# A minibinder on the helical face of an Aha1-like domain

The target is an Activator of Hsp90 ATPase homologue 1/2-like C-terminal domain-containing protein from Alteromonadaceae. Every structure and binding outcome here is computed, not measured.

Target: MFQFTLNVSLHAPISFLFAAFHEPEYLSEWFAPGNCTVSQIMSSFKEGGRYRIKVIEPNGVEIALTGEYVTILANEKLVFSWAWEDGVEETVMSSVDISFEETSEGEVALTLIHSGFNNQEECDQHQYAWMSCLEKLAVLADKQVAFN

Starting binder: SREMLRQMFEILARLYPAVQRMIPENGDEGFKLPVSLEELERLARLAIDRGDPEARAKADEVYFSAMRYLRMKRR

Predicted complex (target, then binder):
């Protein structure tokens, strides 16, 4: 089993950053790496609720991410499962654990652990994708600050 | 940020040779990664040190090419 940890410091209110991980309006802006785009979001944001996010890659291929919310502690922690719907395998699941901590006014330390990968290459692939998405989240956070 | 870019390129530097080793000598229908490992290192310096957006975009191209190959091999 393979995993990675990302430690990111973001300049935005903690309530905004927490909402960005579950509100479709925000997710659609950042939850796709590089030139990929979000085409659909469906979710029941509650413990035991499921989510499904469709992403379109630059070559037109659609892929869908699905999972279940395991732990929801508002502005503190979000844990959810992670599985790709490629039509071949639904038995490979991974887990995402995100902690939010306000370190000073308008500054949040985000700790993201993605675990349960079968090999290092899949782990590295997901780590890169997460970092690419988090670049977009940082931009989204900056836009919110600029409008104040 | 510059530090985030450094980490992303460190990931690509690990992923590139791992994927390259999976490609048979005759290739899967001629598949190859879009740049050499040496060129990837040059792109890293351009993106990190000079903020070159085309170098950043090329790095993403390498990433998506590797990802497509990995997805193909899972089938």

The 75-residue binder lays its first and third helices against the target's helical stretch from Glu121 to Glu135. Binder Met8, Ile11, Leu12 and Tyr63 gather around target Tyr128, while binder arginines 14, 56, 71 and 74 pair with target Asp124, Glu135, Glu57 and Glu122, respectively.

Each trial alters the template, the best design so far. Changes are always in the binder, and their contact partners belong to the target.

## Around the target's Tyr128

Trial 1 changes methionine 8 to tyrosine, isoleucine 11 to methionine, leucine 12 to glutamate and arginine 74 to tyrosine. The first three touch Tyr128, and Arg74 pairs with Glu122. Predicted affinity falls sharply. The binder shifts, Tyr8 misses Ser132, and positions 12 and 74 disengage. A charge probably suits the aromatic ring poorly, although Met11 keeps its contacts and adds Met131.

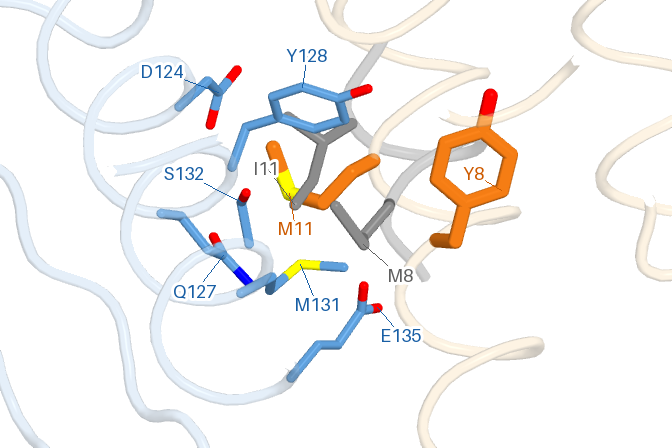
Isoleucine 11 to methionine and methionine 8 to tyrosine near Tyr128 and Met131, with old side chains gray, new ones orange and target residues blue. These views use one predicted model apiece and draw its polar contacts as dashes; some don't hold up in repeat predictions, and the text doesn't count them.

Trial 2 changes glutamate 38 to aspartate, alanine 57 to glutamate, serine 65 to alanine and leucine 70 to arginine. Only Leu70 has a steady partner, Glu121. The variant is far less likely to bind, by the model. No reliable placement emerges, leaving the cause open.

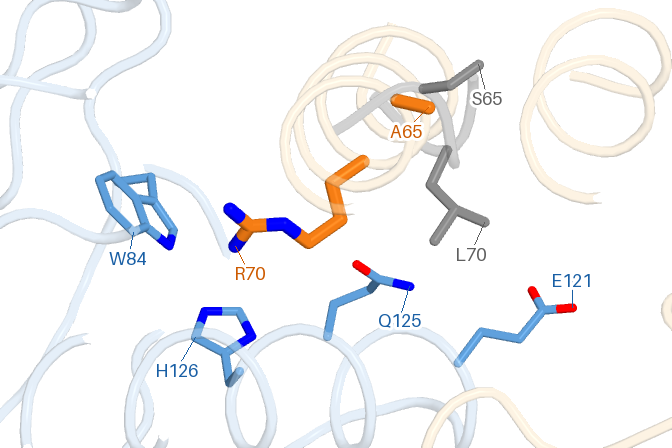
Leucine 70 to arginine and serine 65 to alanine, with target Trp84, Glu121 and Gln125.

Trial 3 changes methionine 8 to isoleucine and aspartate 60 to arginine. Met8 spans Tyr128, Met131 and Ser132; Asp60 hydrogen-bonds to Tyr128. The pair is predicted to be very damaging. Ile8 loses Ser132, Arg60 rests against Gly34, and both it and binder Arg56 lack hydrogen bonds to Tyr128. Branched isoleucine may lack methionine's reach.

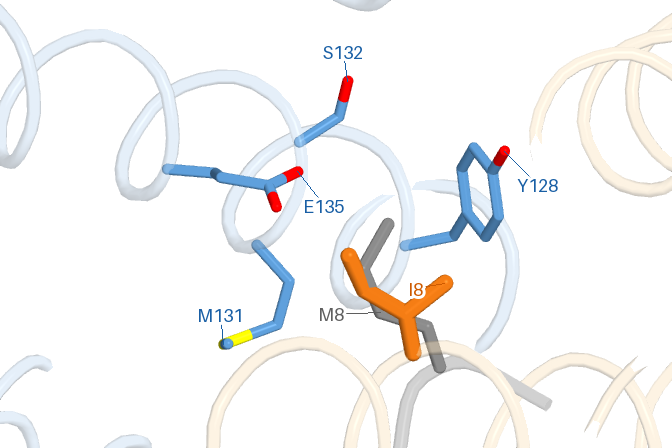
Methionine 8 to isoleucine beside target Tyr128, Met131 and Ser132.

Trial 4 changes leucine 5, which grazes Glu135, to phenylalanine, and isoleucine 11, which lies against Asp124, Gln127 and Tyr128, to glutamine. This is predicted to weaken binding greatly. The complex becomes uncertain, perhaps because a polar amide replaces nonpolar packing.

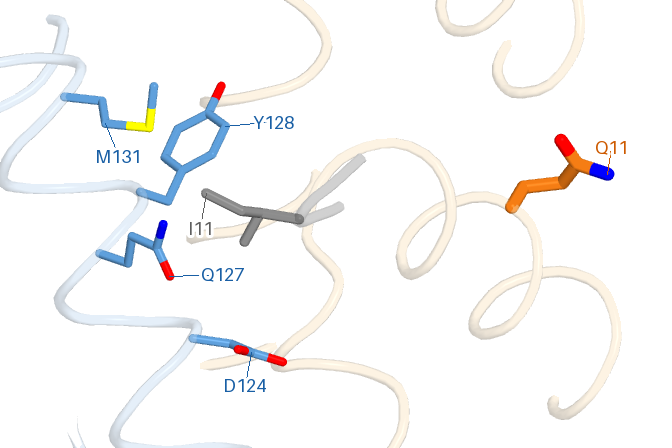
Isoleucine 11 to glutamine, overlaid on the template's pose near target Asp124, Gln127 and Tyr128.

## The third helix and its neighbours

Trial 5 changes leucine 5 to valine, aspartate 49 to glutamate, aspartate 60 to alanine and leucine 70 to arginine. Leu5 grazes Glu135, Asp49 has no partner, Asp60 bonds to Tyr128 and Leu70 touches Glu121. Predicted affinity falls steeply. Arg70 forms a salt bridge with Glu121 and Ala60 still touches Tyr128, but the binder shifts, and its Leu15 and Met22 leave Glu121. The new bridge apparently cannot compensate.

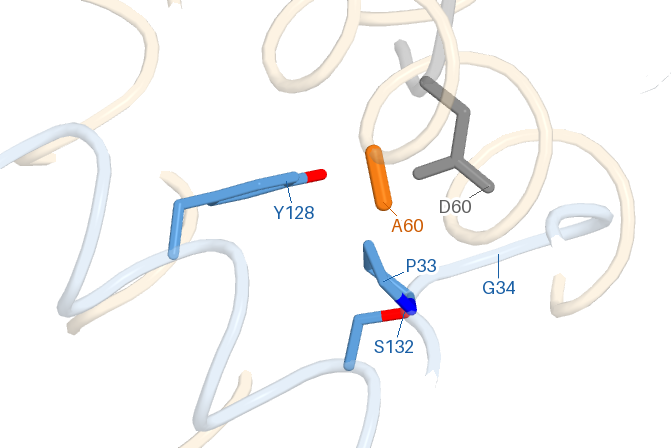
Aspartate 60 to alanine near target Gly34 and Tyr128.

Trial 6 changes leucine 70, on Glu121, to aspartate, and arginine 71, paired with Glu57, to asparagine. By the model, binding is much less likely. No dependable pose results; adding an acid and removing a positive charge plausibly disfavors this acidic patch.

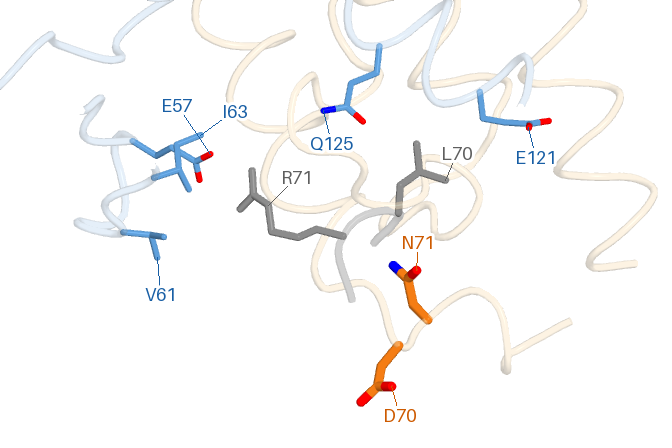
Arginine 71 to asparagine and leucine 70 to aspartate, overlaid on the template's pose near target Glu57 and Glu121.

Trial 7 changes methionine 8, on Tyr128, Met131 and Ser132, to serine, and arginine 71, Glu57's partner, to isoleucine. Together they are predicted to weaken binding severely. Little Ser8 reaches only Tyr128 and Ile71 holds nothing, so lost packing and the lost salt bridge may both contribute.

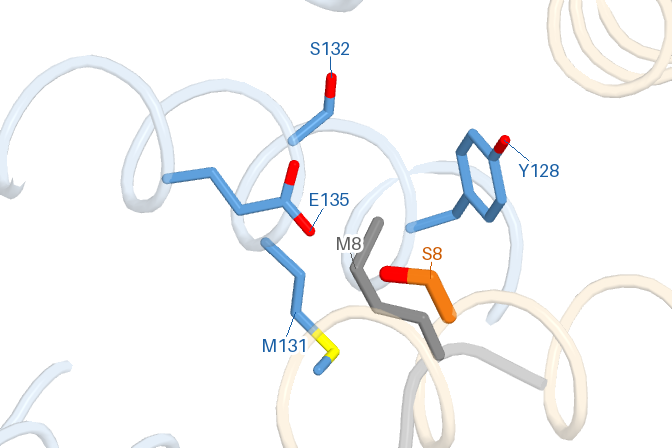
Methionine 8 to serine beside target Tyr128, Met131 and Ser132.

Trial 8 changes arginine 45, which has no partner, to glutamate, and aspartate 60, bonded to Tyr128, to alanine. The pair is predicted to be tolerated, about level with the template, which stays. Tyr128 loses its hydrogen bonds from binder positions 56 and 60, while binder Tyr63 gains one to Gln125. Those two bonds seem dispensable here.

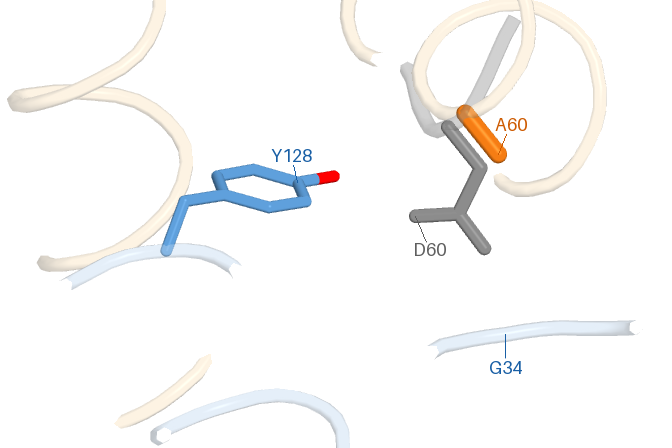
Aspartate 60 to alanine, with target Gly34 and Tyr128.

Trial 9 changes methionine 67, against Gln125, to threonine, and leucine 70, against Glu121, to proline. Predicted affinity falls a long way. The binder cannot be placed with confidence; proline likely disrupts the helix, and threonine offers less surface.

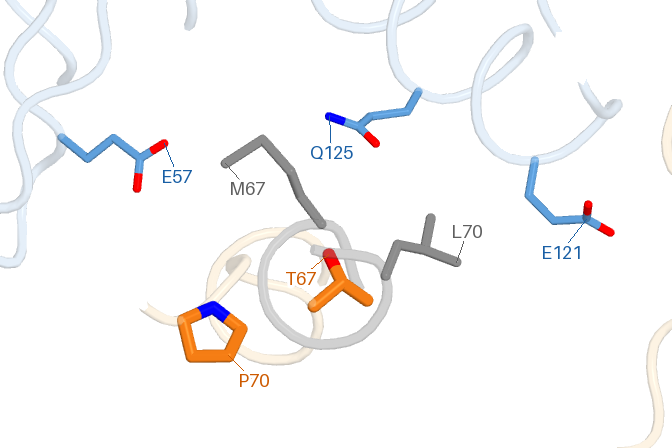
Methionine 67 to threonine and leucine 70 to proline, overlaid on the template's pose near target Glu121 and Gln125.

Trial 10 changes alanine 59, which brushes Tyr128, to phenylalanine, and arginine 74, paired with Glu122, to asparagine. The combination is predicted to be highly damaging. Its pose is unresolved, but a bulky ring could crowd Tyr128.

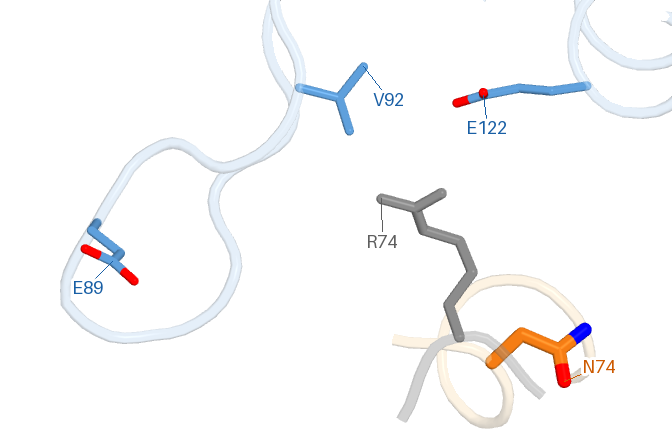
Arginine 74 to asparagine near target Glu89 and Glu122.

Trial 11 changes leucine 15 to glutamine, methionine 67 to tyrosine, arginine 71 to phenylalanine and arginine 75 to glycine. These touch Glu121, Gln125, Glu57 and, faintly, Asp86, respectively. Predicted affinity falls, though less drastically. Gln15 hydrogen-bonds to Asp124, Phe71 meets Glu121 and Gln125, and binder Arg68 takes over the Glu57 bridge. These gains may only partly offset Tyr67's looser contact with Gln125 and Leu70's departure from Glu121.

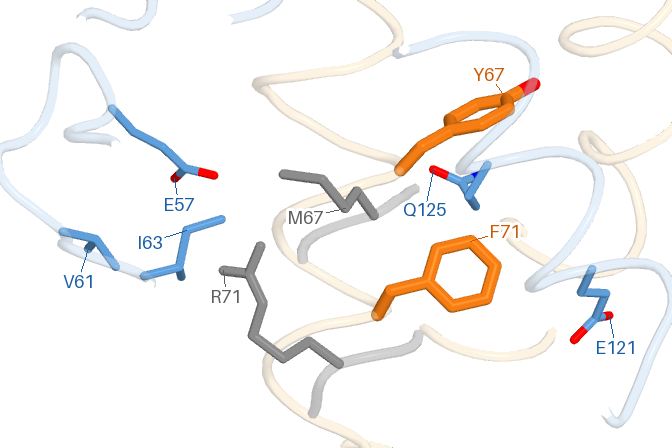
Arginine 71 to phenylalanine and methionine 67 to tyrosine near target Glu57, Glu121 and Gln125.

Trial 12 changes alanine 59, which brushes Tyr128, to glycine, and arginine 74, paired with Glu122, to lysine. Predicted affinity rises, and both changes enter the template. The binder backbone at 59 and 60 now hydrogen-bonds to Tyr128, and binder Gln7 bonds to Gln127. Lys74 gives up the salt bridge and merely skims Glu89. Removing the methyl may let Tyr128 approach the backbone, though neither change is tested alone.

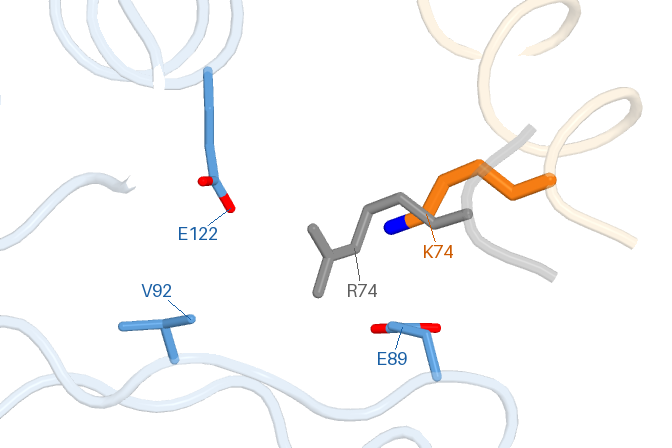
Arginine 74 to lysine near target Glu89 and Glu122.

## The nonpolar contacts of both helices

Trial 13 changes methionine 4 to phenylalanine, isoleucine 11 to glutamine, leucine 12 to tryptophan and methionine 67 to glutamine. Met4 touches Met131, Ile11 and Leu12 meet Tyr128, and Met67 covers Gln125. The model makes this variant far less likely to bind. No trustworthy pose appears; added bulk and polarity could each upset the packing.

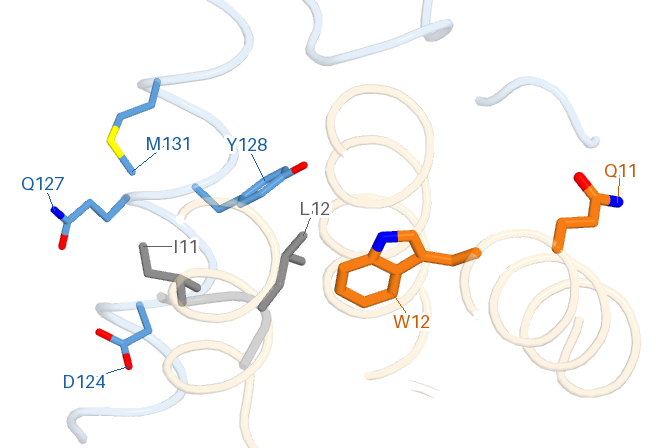
Isoleucine 11 to glutamine and leucine 12 to tryptophan, overlaid on the template's pose near target Gln127 and Tyr128.

Trial 14 changes leucine 12 to phenylalanine, leucine 15 to methionine, tyrosine 63 to phenylalanine and phenylalanine 64 to glutamate. Leu12 and Tyr63 touch Tyr128, Leu15 grazes Gln125, Tyr63 bonds to Gln125's backbone, and Phe64 covers Pro33 and Cys36. The set is predicted to weaken binding greatly. Placement is uncertain, but Phe63 lacks the bonding hydroxyl, and glutamate probably suits that nonpolar loop poorly.

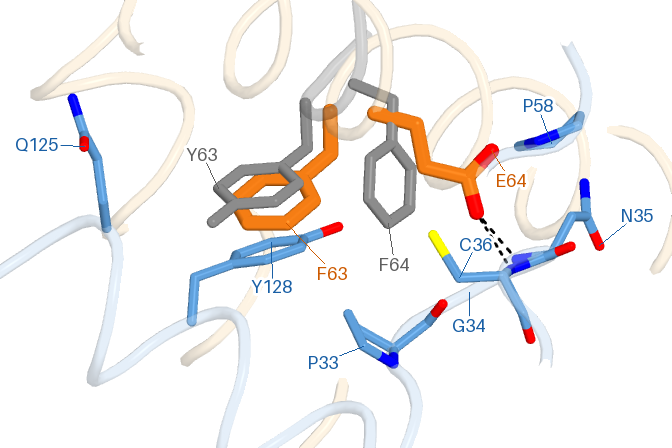
Phenylalanine 64 to glutamate and tyrosine 63 to phenylalanine near target Pro33, Cys36, Gln125 and Tyr128.

## Beside the target's Glu121 and Gln125

Trial 15 changes proline 17 to glutamate, alanine 66 to leucine, leucine 70 to phenylalanine and lysine 74 to arginine. The first two have no partners, while Leu70 skims Gln125 and Lys74 skims Glu89. This is predicted to be advantageous and becomes the template. Phe70 lies across Glu121 and Gln125, binder Leu15 settles against Asp124 and Gln125, and Arg74 only brushes Glu122 and Gln125. Broader packing may help, as may removing a helical proline, but the contributions cannot be separated.

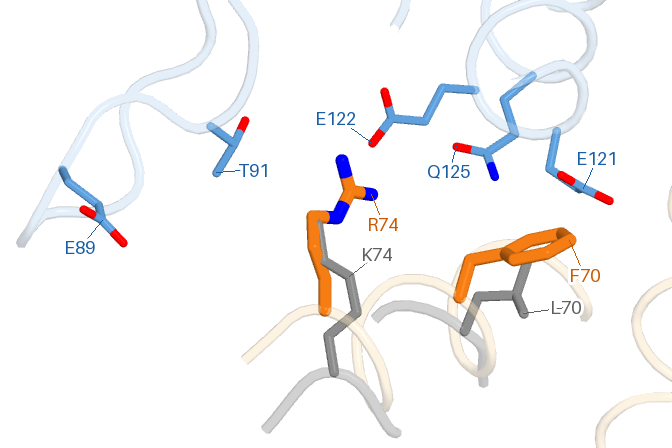
Lysine 74 to arginine and leucine 70 to phenylalanine near target Glu121, Glu122 and Gln125.

Trial 16 changes leucine 12 to phenylalanine, alanine 18 to glutamate, phenylalanine 70 to methionine and arginine 71 to glutamine. Leu12 touches Tyr128, Ala18 grazes Glu121, Phe70 covers Glu121 and Gln125, and Arg71 pairs with Glu57. Predicted affinity falls sharply. Phe12 keeps Tyr128, but Glu18 sits close to Glu121, Met70 loses Gln125 and the Glu57 bridge disappears. Repulsion and lost contacts probably combine.

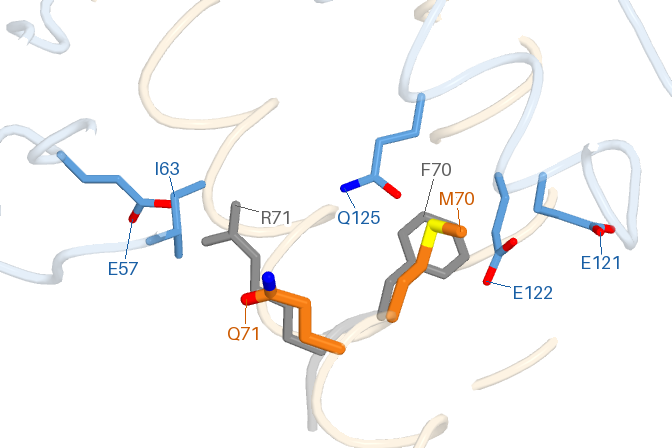
Phenylalanine 70 to methionine and arginine 71 to glutamine near target Glu57, Glu121 and Gln125.

## What the target asks of a binder

The best design comes from trial 15, with a confidently modelled interface and far higher predicted affinity than the start. It carries Glu17, Gly59, Leu66 and Phe70, with arginine restored at 74.

Final binder: SREMLRQMFEILARLYEAVQRMIPENGDEGFKLPVSLEELERLARLAIDRGDPEARAKGDEVYFSLMRYFRMKRR

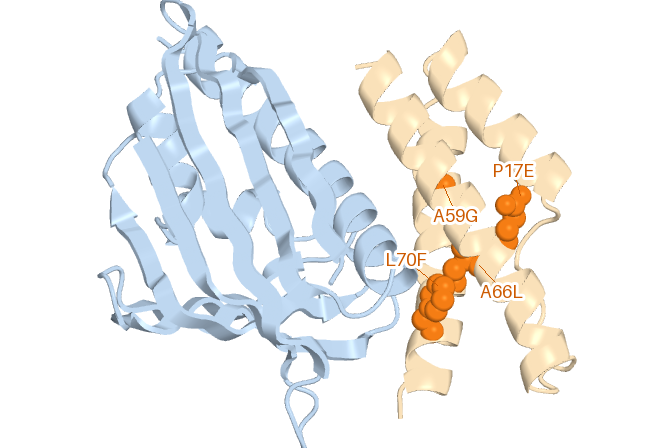
The final complex, with the target pale blue, the binder pale orange and side chains that differ from the start as orange spheres.

Since every trial combines changes, preferences at single positions are inferences. The predictions favor nonpolar binder residues along the target helix: Met4 on Met131, long, flexible Met8 reaching from Tyr128 to Ser132, Ile11 on Asp124 and Gln127, and Leu12 on Tyr128. On the third helix they favor glycine at 59, Tyr63 bonded to Gln125's backbone, Phe64 on Pro33 and Cys36, and Met67 and Phe70 over Gln125.

Binder Arg14, Arg56 and Arg71 complement target Asp124, Glu135 and Glu57, whereas the salt bridge at 74 and the acid at 60 appear optional. The predictions discourage polar substitutes in the nonpolar patch, bulk at 59, proline within the contacting helices and acids facing the target's Glu121.